Sequence variants of a minibinder against an oomycete YEATS domain-containing protein

The target is a YEATS domain-containing protein from Oomycota, with the sequence: MSNSRQKNVVVSKPILYGSVATFMGRKAEETKTHRWSIYLRGVNNEDLSYMISKVVISLHVSFANPVREPPYEVTELGWGEFEARIQIYFHDSNERPISIIHLLVLYPPNSQPASTKKVKL

The starting minibinder has the sequence: GLRIEVEKKDNNKVYEVEADEESKEEFIDALREAFEKAGVDIEDIDINVSFSEEGPFVQNIGVLIIRIYRN

This is the structural model for those sequences.
Amino acid sequence: MSNSRQKNVVVSKPILYGSVATFMGRKAEETKTHRWSIYLRGVNNEDLSYMISKVVISLHVSFANPVREPPYEVTELGWGEFEARIQIYFHDSNERPISIIHLLVLYPPNSQPASTKKVKL
Amino acid sequence: GLRIEVEKKDNNKVYEVEADEESKEEFIDALREAFEKAGVDIEDIDINVSFSEEGPFVQNIGVLIIRIYRN
């Protein structure tokens, strides 16, 4: 008998969350200057449904809510930056949901603050 | 039973990516390097962002690590 019964089996899964935004042009509607998406996904689009039962992405009150099933992504048109809440629920109801506050960023900084990197790609 | 532990990395990175293949490749490399520095071992990163449209694309990306233990 190996000692695997006395070991914790650790599975570590990196999960990406974030946002992507693009400017729609100066001729776009004043309240719809950008198209943006907020998402939670596995690396290389790994299916996370084996452990995640749902994801709720709570947006600014001006938008309808939320994404519940894969893909865990919402896309909207808007003009303002705001903090979204990404809530991750697990199948085991004894596990508490995880809550993440994500800042939707639409505008790159004109200069780099110490905590922000500008990658020229 | 199983136990879930979550480590949130609080060092989100903001990227500005131009709409061309060279810029996309450089973005993926920079993202891989940043996450490796944060202790995330990612061999490949596939972020499905269309670069065939007007740029730049402004990305704000974070990572969390979900660990599953057996009690």

All structures and effects described here are predictions from a structural model, unverified by experiment.

The first variant carries I61M in binder strand 4, where I61 only grazes target Y17, G18 and Y39. In the model, the replacement appears neutral for binding, and the starting design remains the parent sequence. M61 reaches target L16, binder F35 meets target P14, and binder Q59 hydrogen-bonds to target Y39, but these additions bring no evident benefit.

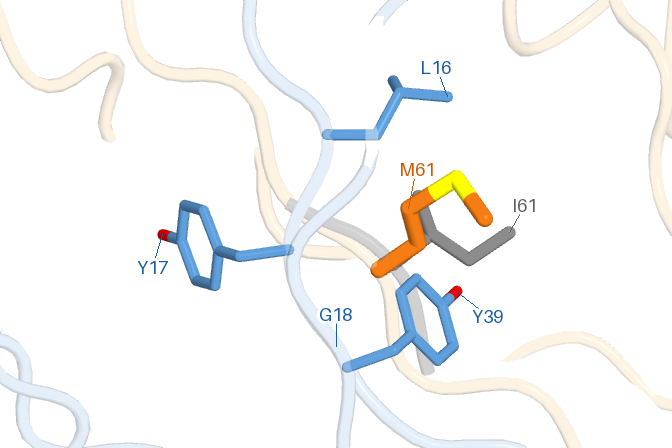
I61M beside target L16, Y17, G18 and Y39, with the old side chain gray, the new one orange and target residues blue. These views use one predicted model apiece and draw its polar contacts as dashes; the discussion ignores those that don't recur across predictions.

The next variant combines I4F in strand 1 with F57Y, Q59L and N60K in strand 4. I4 contacts target F90 and E95, F57 covers target V20 and T22, Q59 touches V20, and N60 engages target S19, H102, L103 and V105. With these replacements, predicted binding ends up far worse. No reliable complex emerges, so the cause is unresolved, although lysine may fit poorly where the shorter asparagine forms a hydrogen bond.

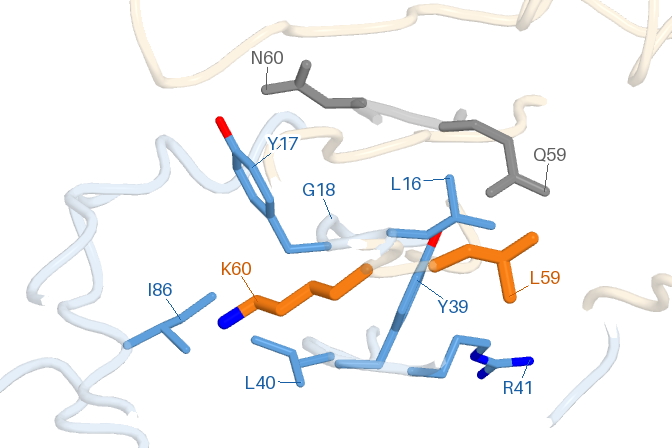
N60K and Q59L overlaid on the parent pose, near target L16, Y17, Y39 and R41.

K13L in strand 2 is evaluated with Q59N, G62A and Y69D in strand 4. Q59 touches target V20 and G62 pairs with the backbone of target Y17, while K13 and Y69 lightly brush target K117 and N8–V10, respectively. This binder is predicted to bind far more weakly than the parent sequence. Its placement is uncertain. A methyl group at position 62 might crowd the paired strands, but that replacement is not tested alone.

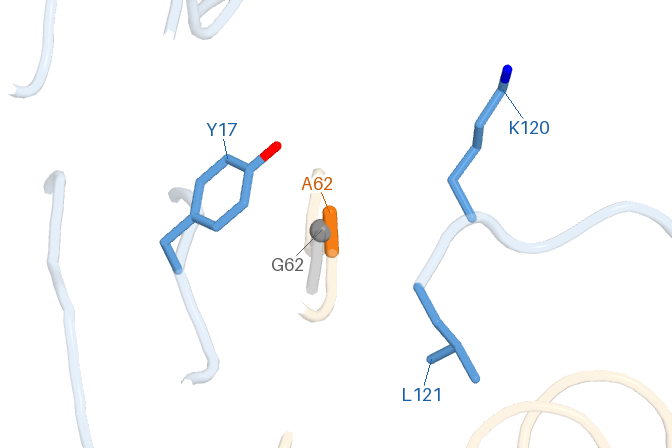
G62A with target Y17, K120 and L121.

The loop replacements K8R and V40A accompany Q59R and I66T in strand 4. K8 skims target Y17 and I100, V40 touches target P14, and Q59 touches target V20. I66 pairs with target K13 and nestles against I15, M51 and F90. The set appears to compromise predicted binding severely, leaving no dependable pose. One possible contributor is the small, polar threonine facing a hydrophobic patch.

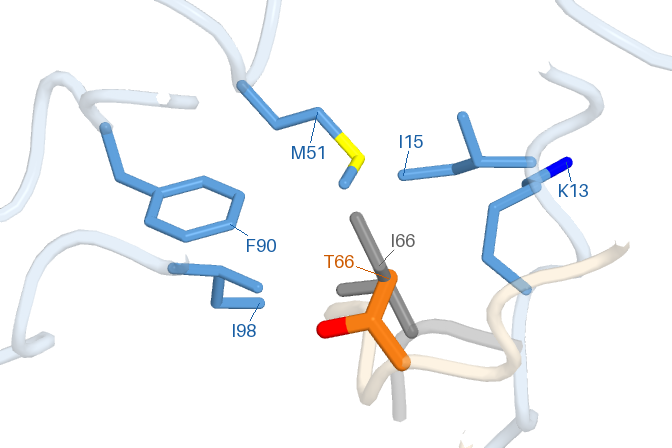
I66T with target K13, I15, M51, F90 and I98.

V49F enlarges a strand 3 residue that has no persistent target contact. The binder ends up binding better in the model, and this variant becomes the parent sequence. F49 lies against target L16, Y39 and R41, suggesting that the ring spans a gap valine cannot. Elsewhere, binder I68 gains target M51, while binder D44 and I66 lose contacts with target N44 and F90, respectively.

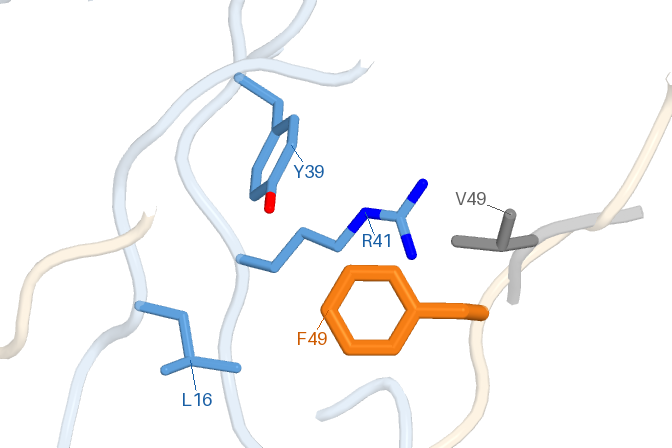
V49F near target L16, Y39 and R41, with the earlier binder overlaid on the new pose.

L64E is evaluated alone. L64, in strand 4, pairs with the backbone of target I15 and rests against Y17 and I100. Computed binding is far weaker than for the parent sequence, and no convincing complex forms. The likely reason is the cost of stripping water from a carboxylate to place it on a largely nonpolar surface.

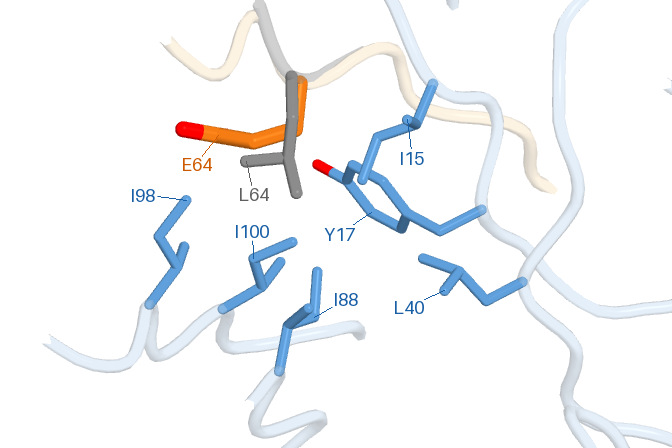
L64E among target I15, Y17, L40, I88, I98 and I100.

F57Y, V58I, Q59Y and I61A all fall in strand 4. F57 and Q59 touch target V20, and Q59 also hydrogen-bonds to target Y39. V58 pairs with target A21 and contacts V105, L106 and P108, whereas I61 makes only glancing contact. Per the prediction, the set appears to boost binding, and all four replacements are carried forward. Y57 adds target T22, I58 adds target Y107, Y59 packs against target Y39 in place of the hydrogen bond, and A61 stays marginal. Binder I66 also regains target F90. Broader nonpolar coverage plausibly helps, though no single replacement can be credited.

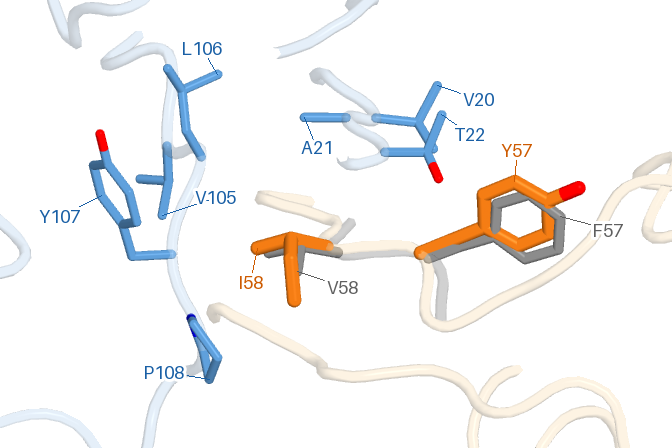
V58I and F57Y with target V20–T22 and V105–P108.

The loop replacement D46S is combined with Y59W, I68L and Y69H in strand 4. D46 hydrogen-bonds through its backbone to target N44, and Y59 covers target V20 and Y39. I68 pairs with target V10 and V11, and Y69 rests on target V9. Modelled binding ends up much worse. Without a trustworthy pose, excess bulk at position 59 cannot be distinguished from disturbance at the end of the strand.

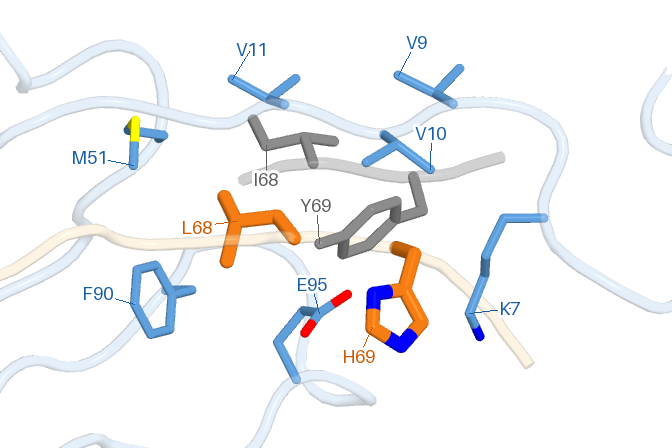
I68L and Y69H near target V9, V10, V11 and M51.

N11S, E16P, N48A and A61I are evaluated together. Loop residue N11 and strand 4 residue A61 both graze target Y17. E16 in strand 2 touches target P108 and P109, and N48 in strand 3 makes a backbone hydrogen bond to target R41. This binder is expected to bind far more weakly than the parent sequence and cannot be placed reliably. Proline lacks an amide hydrogen and could disrupt strand 2, but any of the replacements may contribute.

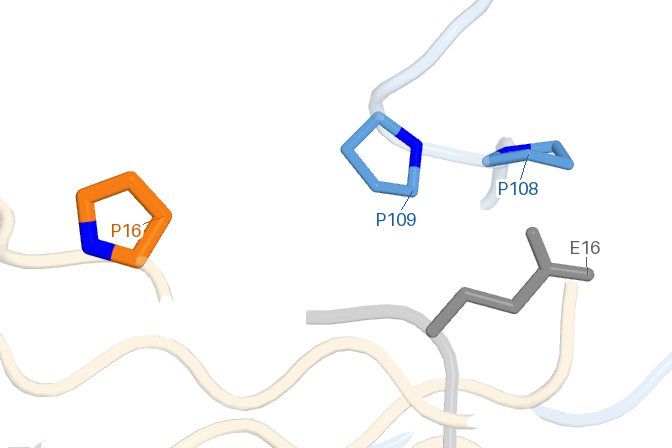
E16P overlaid on the parent pose, beside target P108 and P109.

E5M in strand 1 accompanies I58T, V63T and Y69R in strand 4. E5 has no lasting target contact, I58 lies against target V105–P108, V63 skims target I15–Y17, and Y69 touches target V9. In the model, the combination appears to compromise binding greatly. The pose is unresolved, though making strand 4 more polar plausibly weakens its match to these mostly hydrophobic partners.

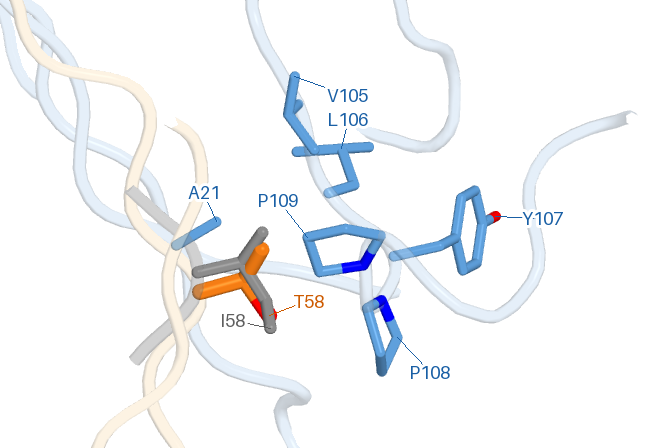
I58T with target A21 and V105–P109.

N11S is then made alone, shortening the loop residue that only brushes target Y17. The binder ends up with far worse predicted binding and no well-defined pose. So slight a contact does not explain the result, but asparagine may support the shape of the binder's turn. The earlier loss with this replacement therefore need not be due to E16P.

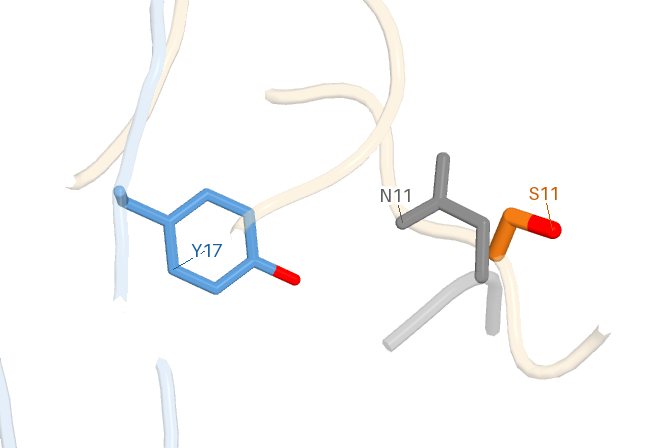
N11S overlaid on the parent pose, beside target Y17.

N48E in strand 3 is evaluated with N60T in strand 4. The N48 backbone bonds to target R41. N60 pairs with target S19, contacts H102 and V105, and hydrogen-bonds to the L103 backbone. Predicted binding is far weaker than for the parent sequence. E48 keeps its bond, and T60 retains target S19 and gains a backbone bond to target Y39. However, T60 loses target L103 and V105, and binder N12 releases target Y17. Threonine may be too short to reproduce the asparagine contacts, although the new charge at position 48 could also matter.

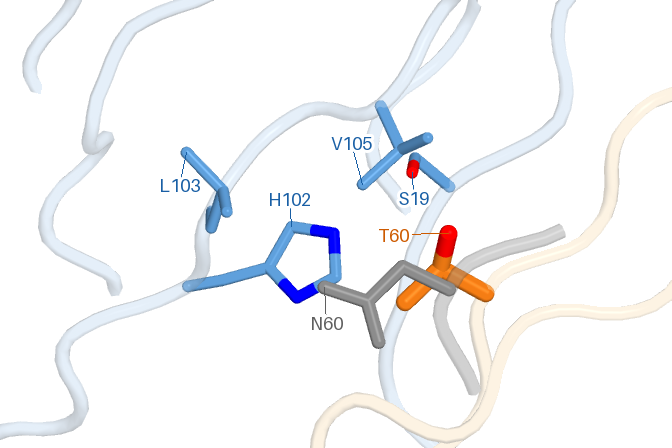
N60T with target S19, H102, L103 and V105.

Another variant carries R3Y in strand 1, N12I in a loop, and Y59L and A61F in strand 4. R3 forms a salt bridge with target E95, and N12 hydrogen-bonds to target Y17 and H102. Y59 covers target V20 and Y39, while A61 scarcely engages. Per the calculation, the set appears to compromise binding. Y3 meets target R5 and F61 meets target L16, but the salt bridge and the N12 hydrogen bonds disappear, L59 misses target Y39, and binder F35 leaves target I15 and L16. The new packing probably fails to offset these losses.

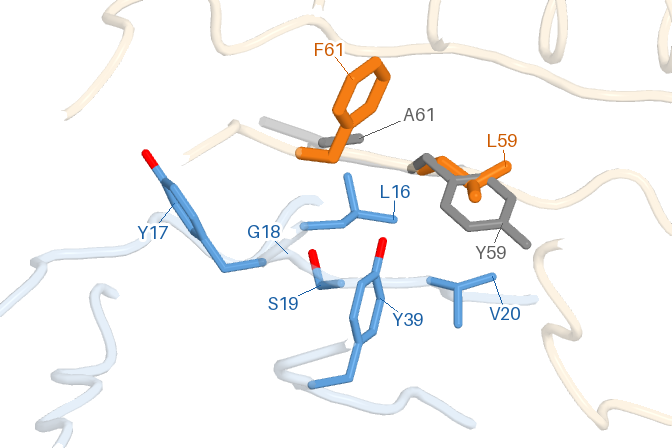
Y59L and A61F with target L16–V20 and Y39.

L2M in strand 1 joins I58F, N60L and Y69G in strand 4. L2 grazes target V10, D92 and E95, and I58 fits against target V105–P108. N60 engages target S19, H102, L103 and V105, and Y69 covers target V9. Computed binding ends up far worse, with no credible placement. Crowding by F58, loss of the N60 amide and a strand loosened by glycine are all possible causes.

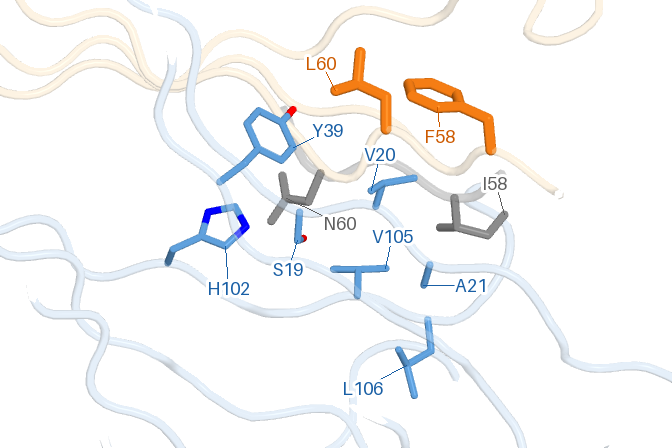
I58F and N60L overlaid on the parent pose, near target S19, A21, H102, V105 and L106.

N48A in strand 3 is evaluated with the strand 4 reversions Y57F, I58V and Y59Q. The N48 backbone bonds to target R41, Y57 covers target V20 and T22, I58 contacts target V105–P108, and Y59 covers target V20 and Y39. This binder is modelled as binding far more weakly than the parent sequence. A48 loses its bond, F57 loses T22, and Q59 trades packing on Y39 for a hydrogen bond, while V58 keeps the same partners. The result is consistent with a contribution from the tyrosines, without isolating it.

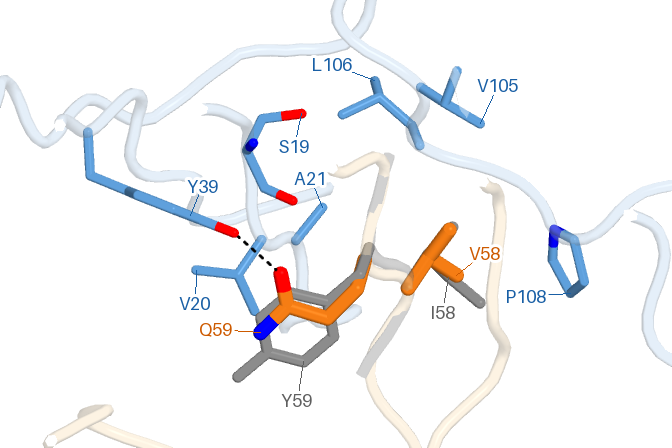
I58V and Y59Q with target V20, A21, Y39, V105, L106 and P108.

I42A is paired with F49V. Loop residue I42 has no stable target contact in the parent sequence, and F49 in strand 3 touches target Y39 and R41. In the model, the pair appears to boost binding, and both replacements are retained. Neither new side chain holds a target contact. Binder D46 now packs against target N44, and binder N48 loses its bond to target R41, which does not readily explain the gain. Phenylalanine at position 49 may have become dispensable once binder Y59 covered target Y39, or I42A may outweigh its loss.

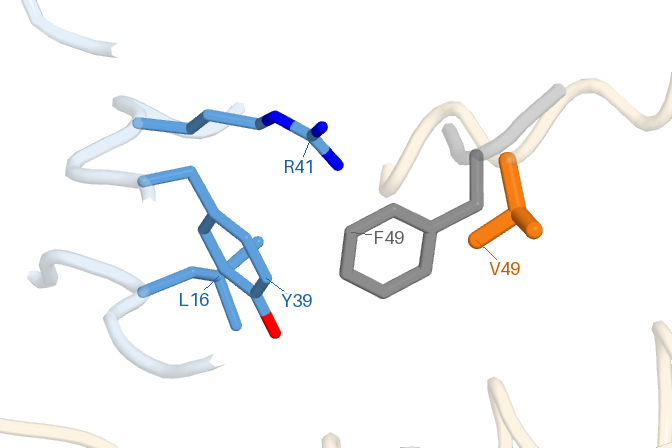
F49V with target L16, Y39 and R41.

This variant is the best overall, with a confidently modelled interface and far better predicted binding than the starting design. It carries I42A, F57Y, V58I, Q59Y and I61A, giving the sequence: GLRIEVEKKDNNKVYEVEADEESKEEFIDALREAFEKAGVDAEDIDINVSFSEEGPYIYNAGVLIIRIYRN

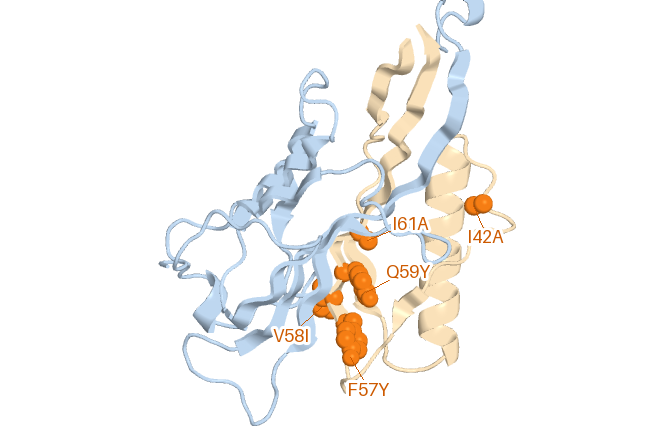
The whole final complex, with the target pale blue, the binder pale orange and side chains that differ from the start as orange spheres.

The predictions favor a binder whose strand 4 pairs, backbone to backbone, along target N8–A21 through binder positions 58, 60, 62, 64, 66, 68 and 70. Aliphatic side chains suit the hydrophobic patches along this strand: I58 against target V105–P108, L64 against target I15 and Y17, I66 against target I15, M51 and F90, and I68 against target V11. Tyrosines at binder positions 57 and 59, covering target V20, T22 and Y39, are favored as a group with I58 and A61. The best design also keeps N60, whose amide reaches the target L103 backbone, and the compact G62. Outside this strand, it retains R3 opposite target E95, N12 bonded to target Y17, and nonpolar I4 and F35 against target F90 and P14–L16, respectively.

The clearest replacements to avoid are L64E and N11S, each strongly disfavored on its own. Threonine at binder position 58 or 66 and replacements of N60, G62 or Y69 are also suspect, though tested only in combinations. Added bulk is not reliably useful, since methionine at position 61 brings no predicted benefit, and phenylalanine at position 49 helps in one background yet is absent from the best design.